User: The target is large ribosomal subunit protein uL22 from Myxococcota.

Target sequence: MQARALVRGISMSPRKMRVVANLVRNKSVEHAVGLLDLMPKKAAGIISKAIKSAAANAEERSGGDASIDQLRIHTIAVDGGSIAKRWMPRSMGRANRINHRTSHLTVVVTDDE

Starting minibinder: QLAALFRELGEPGSMELIRNMIRVHRVFRRDDDDDDYEEEDEEEEARVDAAVEEGWQLIADGGEDAFLAFL

A model of the two together, with the target as the first chain:
């Protein structure tokens, strides 16, 4: 059984999101949240919240039978939105062509063992 | 908390976890959202490698709290 949480439109670069996502990849939900709680970074809070949402979805889907300490992170993926303007000449007005960086976060947890 | 996880991971897994925690700290030291650059240079990689060995030693000597303070 798997459960998912999707967070779209995160105002943080994919690089920052991915480095924190890599930290918790392949960890149990309990360990991942514990690690993220040690880090006073915005991305850690976002990812921790997403993990907790996926775990809550798993608990609801199982009818309360799935214990949070039995859940593991099956998938954690960060998709990038905006591209940095490095490839653009600086002749353009910066306010008009500067894209906001967004990330999309997908967390899938499973009790499969 | 960390000590129990390190014991469960073993030495190779613990070293990888320490490396990733150091990378997170270093990425967030830069107050710059522009990530179109790029490959890390060899000097930065050497600094990360040295920090991993130092962090591992701190955990061995002073435990979890010493390592968290190192970060």
């Amino acid at each position: 059984m798997q459960a998912r949480a999707l967070v779209r439109g995160i105002s943080m670069s994919p690089r920052k999101m991915r480095v924190v996502a890599n930290l918790v990849r392949n960890k149990s939900v309990e360990h991942a949240v514990g690690l993220l709680d040690l880090m006073p970074k915005k991305a850690a809070g976002i990812i921790s919240k997403a993990i907790k949402s996926a775990a809550a979805n798993a608990e609801e889907r199982s009818g309360g039978d799935a214990s949070i300490d039995q859940l593991r992170i099956h998938t954690i993926a960060v998709d990038g939105g905006s591209i940095a303007k490095r490839w653009m000449p600086r002749s353009m007005g910066r306010a008009n062509r500067i894209n906001h960086r967004t990330s999309h976060l997908t967390v899938v947890v499973t009790d499969d063992e | 908390q960390l000590a129990a996880l390190f014991r469960e991971l073993g030495e190779p897994g613990s070293m990888e976890l320490i490396r990733n925690m150091i990378r997170v700290h270093r990425v967030f030291r830069r107050d710059d959202d522009d990530d179109d650059y790029e490959e890390e240079d060899e000097e930065e990689e050497a600094r990360v490698d040295a920090a991993v060995e130092e962090g591992w030693q701190l955990i061995a000597d002073g435990g979890e709290d010493a390592f968290l303070a190192f970060l």

All structures and binding effects here are computed, not measured.

What do the binder mutations H25M, Y37D and E54R do?

Expert: They are computed to be favorable, making this candidate the current lead. In helix 2, H25 only grazes target K41, whereas M25 rests against target M39 and P40, plausibly a better setting for a nonpolar side chain. Binder M21 also gains target M39, and V24 gains target L23. Loop residue D37 comes within reach of target R15, while position 54 makes no lasting contact.

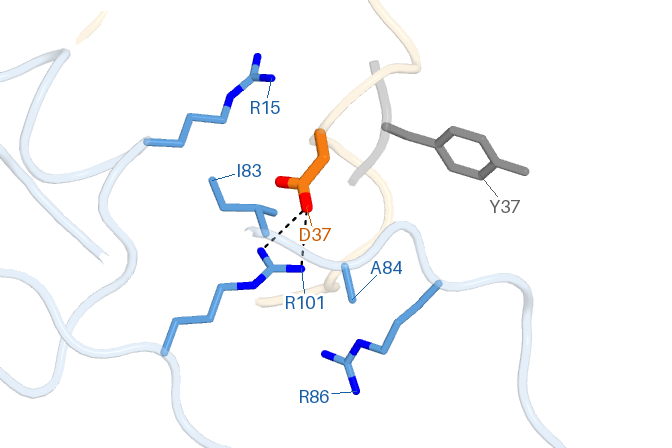
Y37D near target R15, R86 and R101, with the old side chain gray, the new one orange and target residues blue. These views use one predicted model apiece and draw its polar contacts as dashes; a bond that most other predictions lack is treated as absent in the text.

User: What about E8L with D37N?

Expert: The calculation strongly disfavors them and cannot place the binder reliably. In the current lead, E8 in helix 1 brushes target H31, and D37 brushes target R15. Losing acids near basic groups may matter, but such light contacts hardly explain so large a drop.

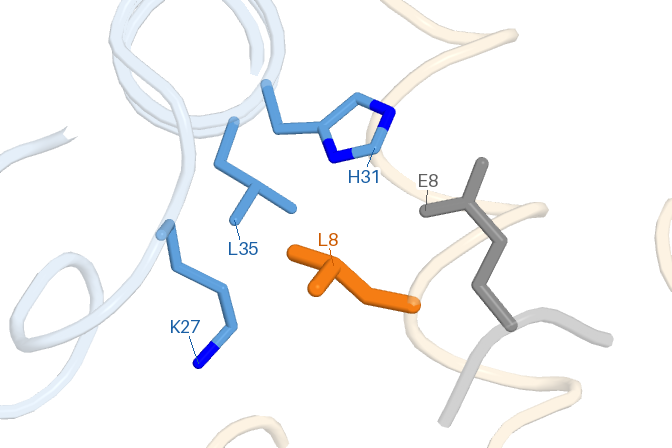
E8L laid onto the earlier pose, with target K27, H31 and L35.

User: And F28L with L68Y?

Expert: These are expected to hurt. Loop residue F28 lies against target M12, K16, V20, P40 and A43; the smaller leucine loses M12 and P40, though it gains K41. In helix 4, Y68 keeps leucine's contact with target L38. Binder N20 and M21 lose target L23 and M39 respectively, suggesting looser packing.

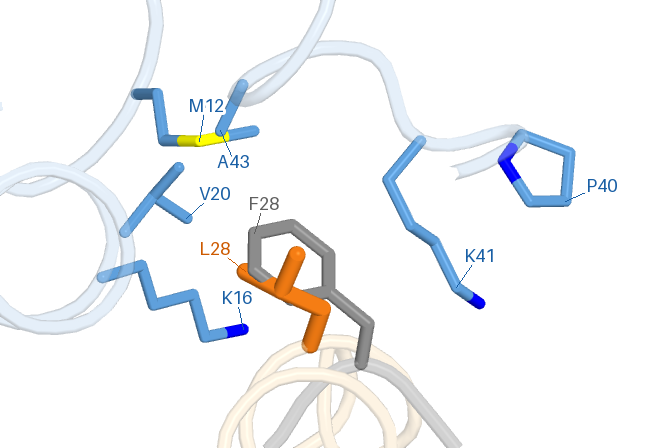
F28L among target M12, K16, V20, P40, K41 and A43.

User: How do L2P and F28Y fare?

Expert: They are computed to be unfavorable, with an uncertain binding arrangement. Proline could disturb the start of helix 1, where L2 skims target L35 and L38. Tyrosine adds a hydroxyl that may fit poorly where F28 sits. Either could be responsible.

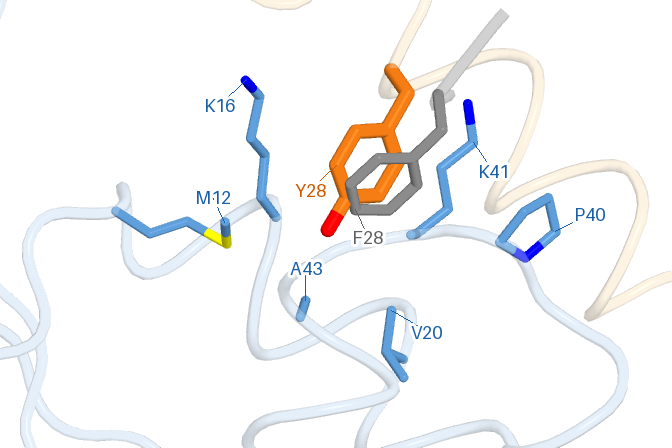
F28Y with target M12, K16, V20, P40, K41 and A43.

User: What happens with M21S and D36E?

Expert: This candidate is expected to be a much weaker binder, and its placement is unresolved. M21 in helix 2 reaches target L23 and M39, a nonpolar surface that small, polar serine would struggle to cover. That seems the likelier cause, since loop residue D36 has no stable target partner.

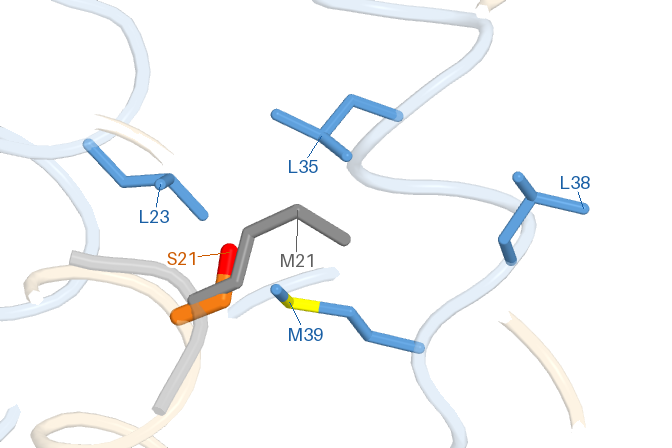
M21S beside target L23, L35, L38 and M39.

User: And L2Q with D36T?

Expert: The pair is computed to be very unfavorable, with no dependable model of the complex. Glutamine puts a polar group near target L35 and L38, and threonine removes a loop charge. The old contacts are too faint to account for the loss.

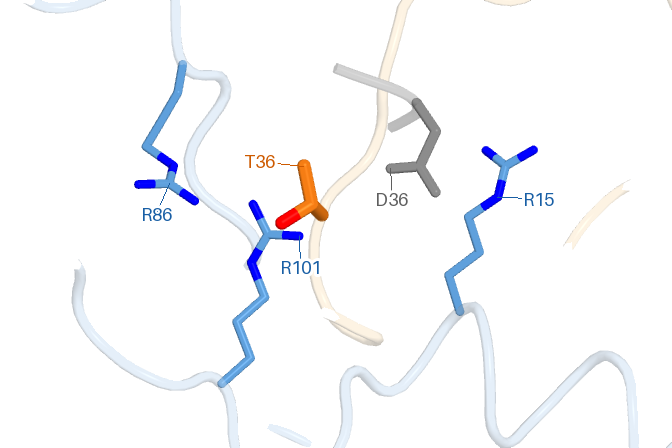
D36T laid onto the earlier pose, with target R15, R86 and R101.

User: What about R23M, D33E and R54E?

Expert: They are computed to be about neutral, so the current lead stays. Position 23 in helix 2 grazes target V19 with either side chain, while 33 and 54 remain unengaged. Binder V27 loses target K16 at little apparent cost. Undoing E54R here suggests it contributed little earlier.

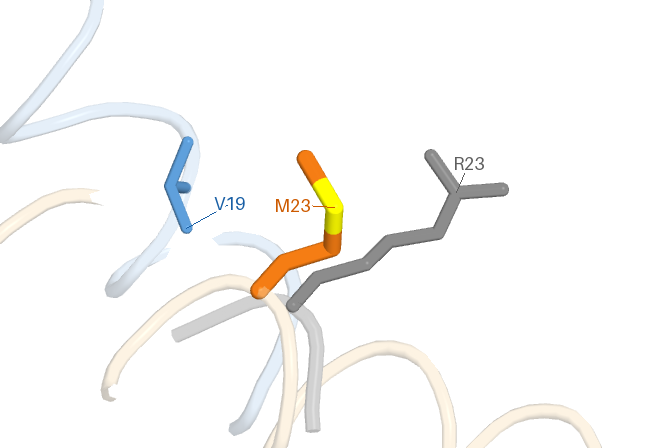
R23M next to target V19.

User: How does F28L do with L68W?

Expert: This combination is disfavored by the calculation. L28 holds only target K16 and K41. The bulky W68 adds target M39 to its L38 contact, but binder M21 loses M39, and binder L5 and L17 lose target L35. Tryptophan may crowd the neighboring helices, although F28L shares in the result.

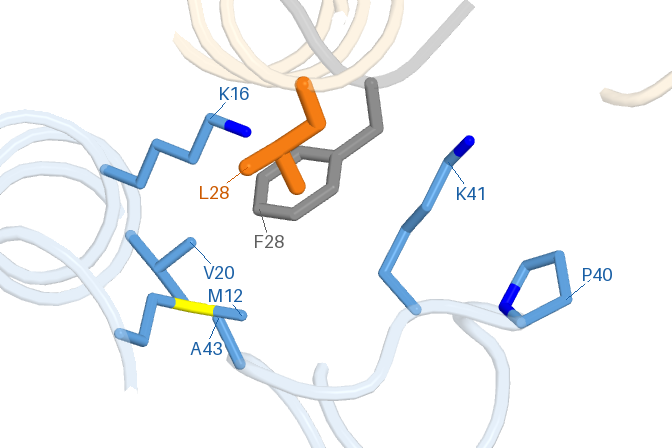
F28L with target M12, K16, V20, P40, K41 and A43.

User: What do L9E, D32E and D37W do?

Expert: They are expected to hurt. E9 in helix 1 turns a glancing contact with target K27 into a salt bridge, and as the binder shifts, its D36 pairs with target R101. However, loop position 32 trades its salt bridge to target K16 for a brush with K42. W37 loses target R15, and binder V27 loses K16. The new charge pairs apparently do not compensate.

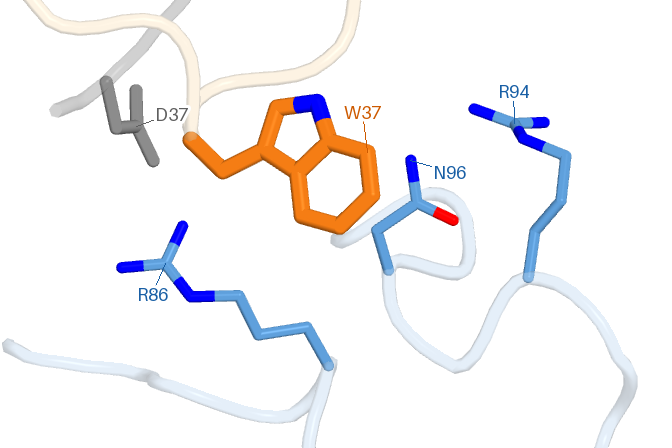
D37W with the old binder laid onto the new pose, near target R86, R94 and N96.

User: And L17K with D37Q?

Expert: A far weaker binder is expected, with no trustworthy placement. L17 in helix 2 sits against target L35, so lysine would bring a charge to a nonpolar contact, close to target R25 and K27. D37Q also removes the acid near target R15.

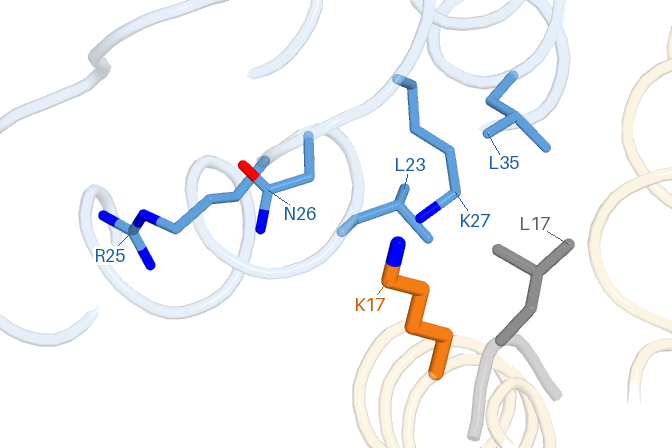
L17K laid onto the earlier pose, with target L23, R25, N26, K27 and L35.

User: What about L2M and V24A?

Expert: These are strongly disfavored, and the calculation leaves the complex uncertain. V24 in helix 2 nestles among target V19, V20, L23 and M39, where alanine would probably leave a gap. The conservative change at peripheral L2 seems less likely to be the cause.

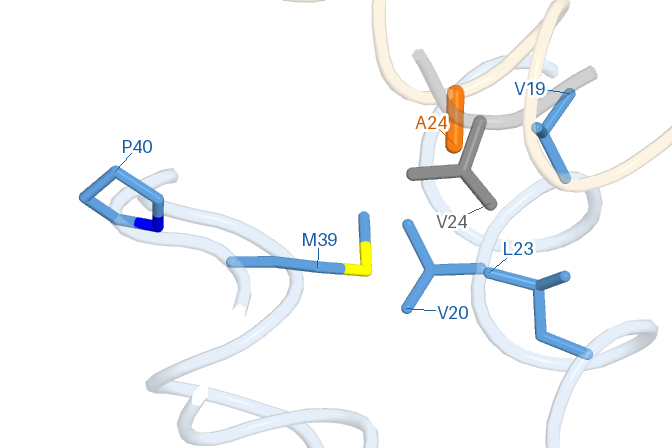
V24A among target V19, V20, L23, M39 and P40.

User: How do E8M, D34P and E40K fare?

Expert: They are computed to be unfavorable, though the binder's position is unclear. E8 only skims target H31, and neither D34 in the loop nor E40 in helix 3 holds the target in the current lead. Removing acids may reduce attraction to this basic protein, and proline may constrain the loop.

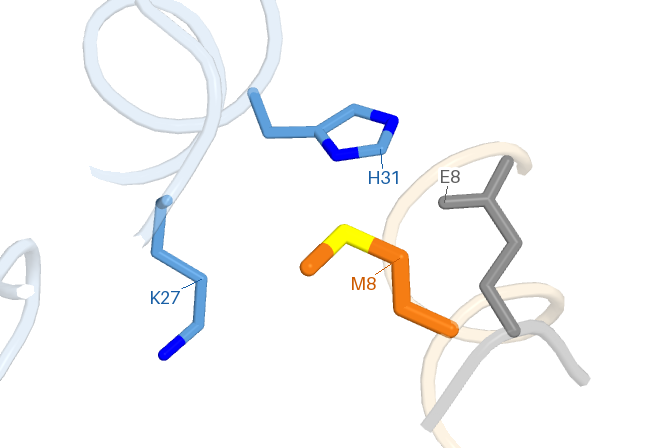
E8M laid onto the earlier pose, with target K27 and H31.

User: What happens with N20Q, F28D and R47A?

Expert: The calculation favors them, and this candidate becomes the current lead. D28 exchanges the ring's nonpolar contacts for salt bridges with target K16 and K41, suggesting that this lysine-flanked site suits an acid. Binder M25 gains a backbone hydrogen bond to K41, V27 now leans on K41, and D32 hydrogen-bonds to target S13. In helix 2, Q20 keeps asparagine's contact with target L23, while position 47 in helix 3 stays unengaged. No mutation is tested alone.

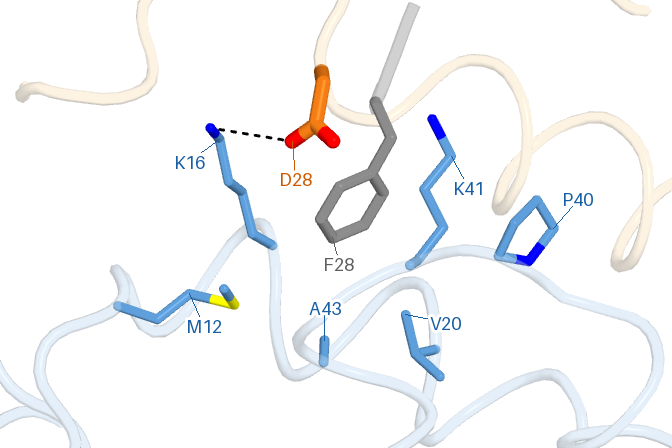
F28D with target M12, K16, V20, P40, K41 and A43.

User: And Q20L, M25K and D28F?

Expert: Together they are expected to hurt. F28 lies against target K16, V20 and K41 but cannot form the salt bridges. K25 loses methionine's hold on target M39, P40 and K41, perhaps repelled by K41. The binder shifts: L20 adds target N22 and L17 gains target L23, but M21 loses target L35 and M39, and V24 loses L23.

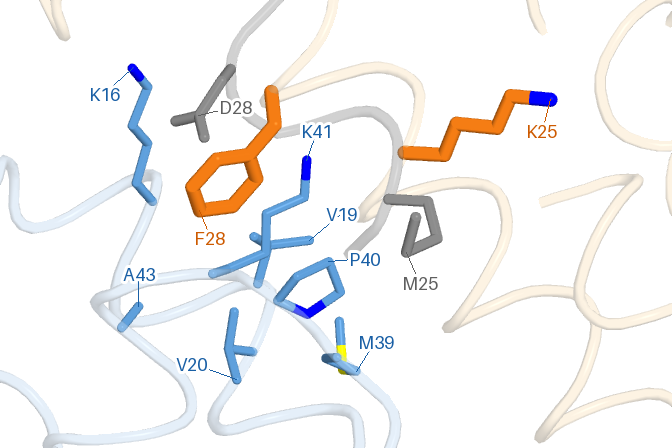
D28F and M25K near target K16, V19, V20, M39, P40, K41 and A43.

User: What about Q20N with D33V?

Expert: Essentially no change is predicted, and the current lead stands. Either amide at 20 contacts target L23, hinting that N20Q mattered little. Loop position 33 moves from grazing target N99 and R101 to grazing R15. Binder D32 loses its salt bridge to target K16 without evident penalty.

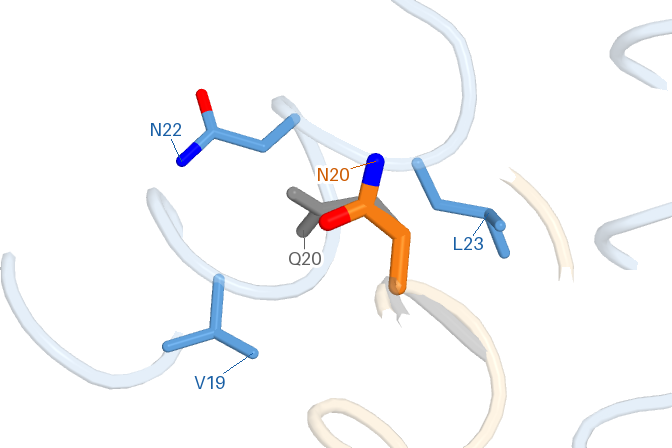
Q20N beside target V19, N22 and L23.

User: What do G63R and E64V do?

Expert: They are expected to help and are carried into the current lead. Neither loop position 63 nor position 64 in helix 4 engages the target before or after, so contacts do not explain the gain. An effect on the binder's own fold is possible.

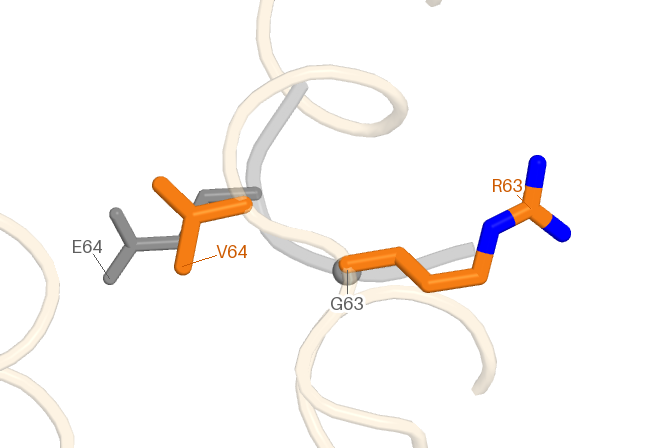
G63R and E64V, with no target residue close enough to draw.

User: And I59V with F70A?

Expert: This pair is computed to be favorable, giving a new current lead. Both shrink nonpolar side chains, in helices 3 and 4, and neither position has a lasting target contact either way. Any benefit is presumably indirect, perhaps through how the helices fit together.

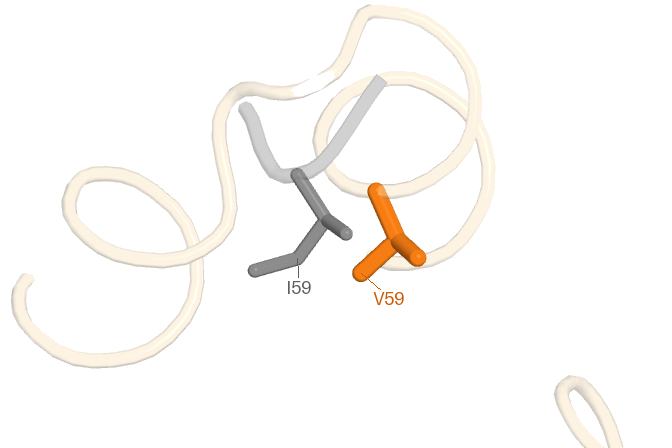
I59V, with no target residue close enough to draw.

User: Which design is best overall, and what does this target want?

Expert: That last candidate is best, and is expected to be a much stronger binder than the start, with a confidently modelled interface. It carries N20Q, H25M, F28D, Y37D, R47A, E54R, I59V, G63R, E64V and F70A.

Final sequence: QLAALFRELGEPGSMELIRQMIRVMRVDRRDDDDDDDEEEDEEEEAAVDAAVERGWQLVADGRVDAFLAAL

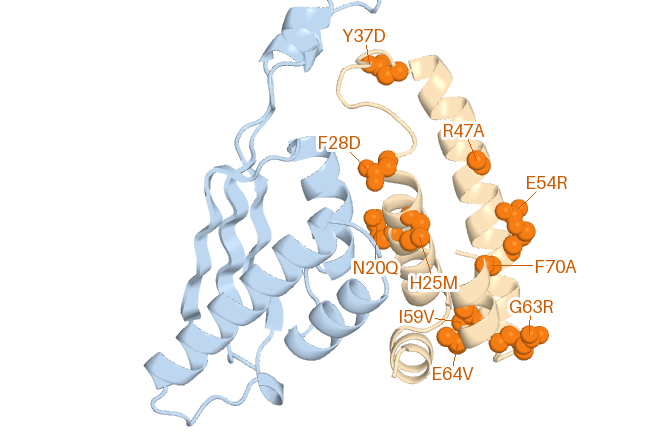
The final complex, with the target pale blue, the binder pale orange and side chains that differ from the start as orange spheres.

The predictions favor a nonpolar face, mostly on helix 2. Binder L5, L17 and M21 cover target L35; V24 fits among target V19, V20, L23 and M39; M25 lies on target M39 and P40; and V27 meets target K16, V19 and K41. Either amide serves at binder position 20.

Beside that face, they favor an acidic loop. Binder D28 pairs with target K16 and K41, D32 engages target S13 and R15, and the backbone hydrogen bond from R30 adds a link to R15.

They disfavor candidates that shrink binder positions 21 or 24, put lysine at 17 or 25, place larger aromatics at 68, or replace L2, E8 or D37. Because every candidate combines mutations, these preferences for individual positions remain inferences.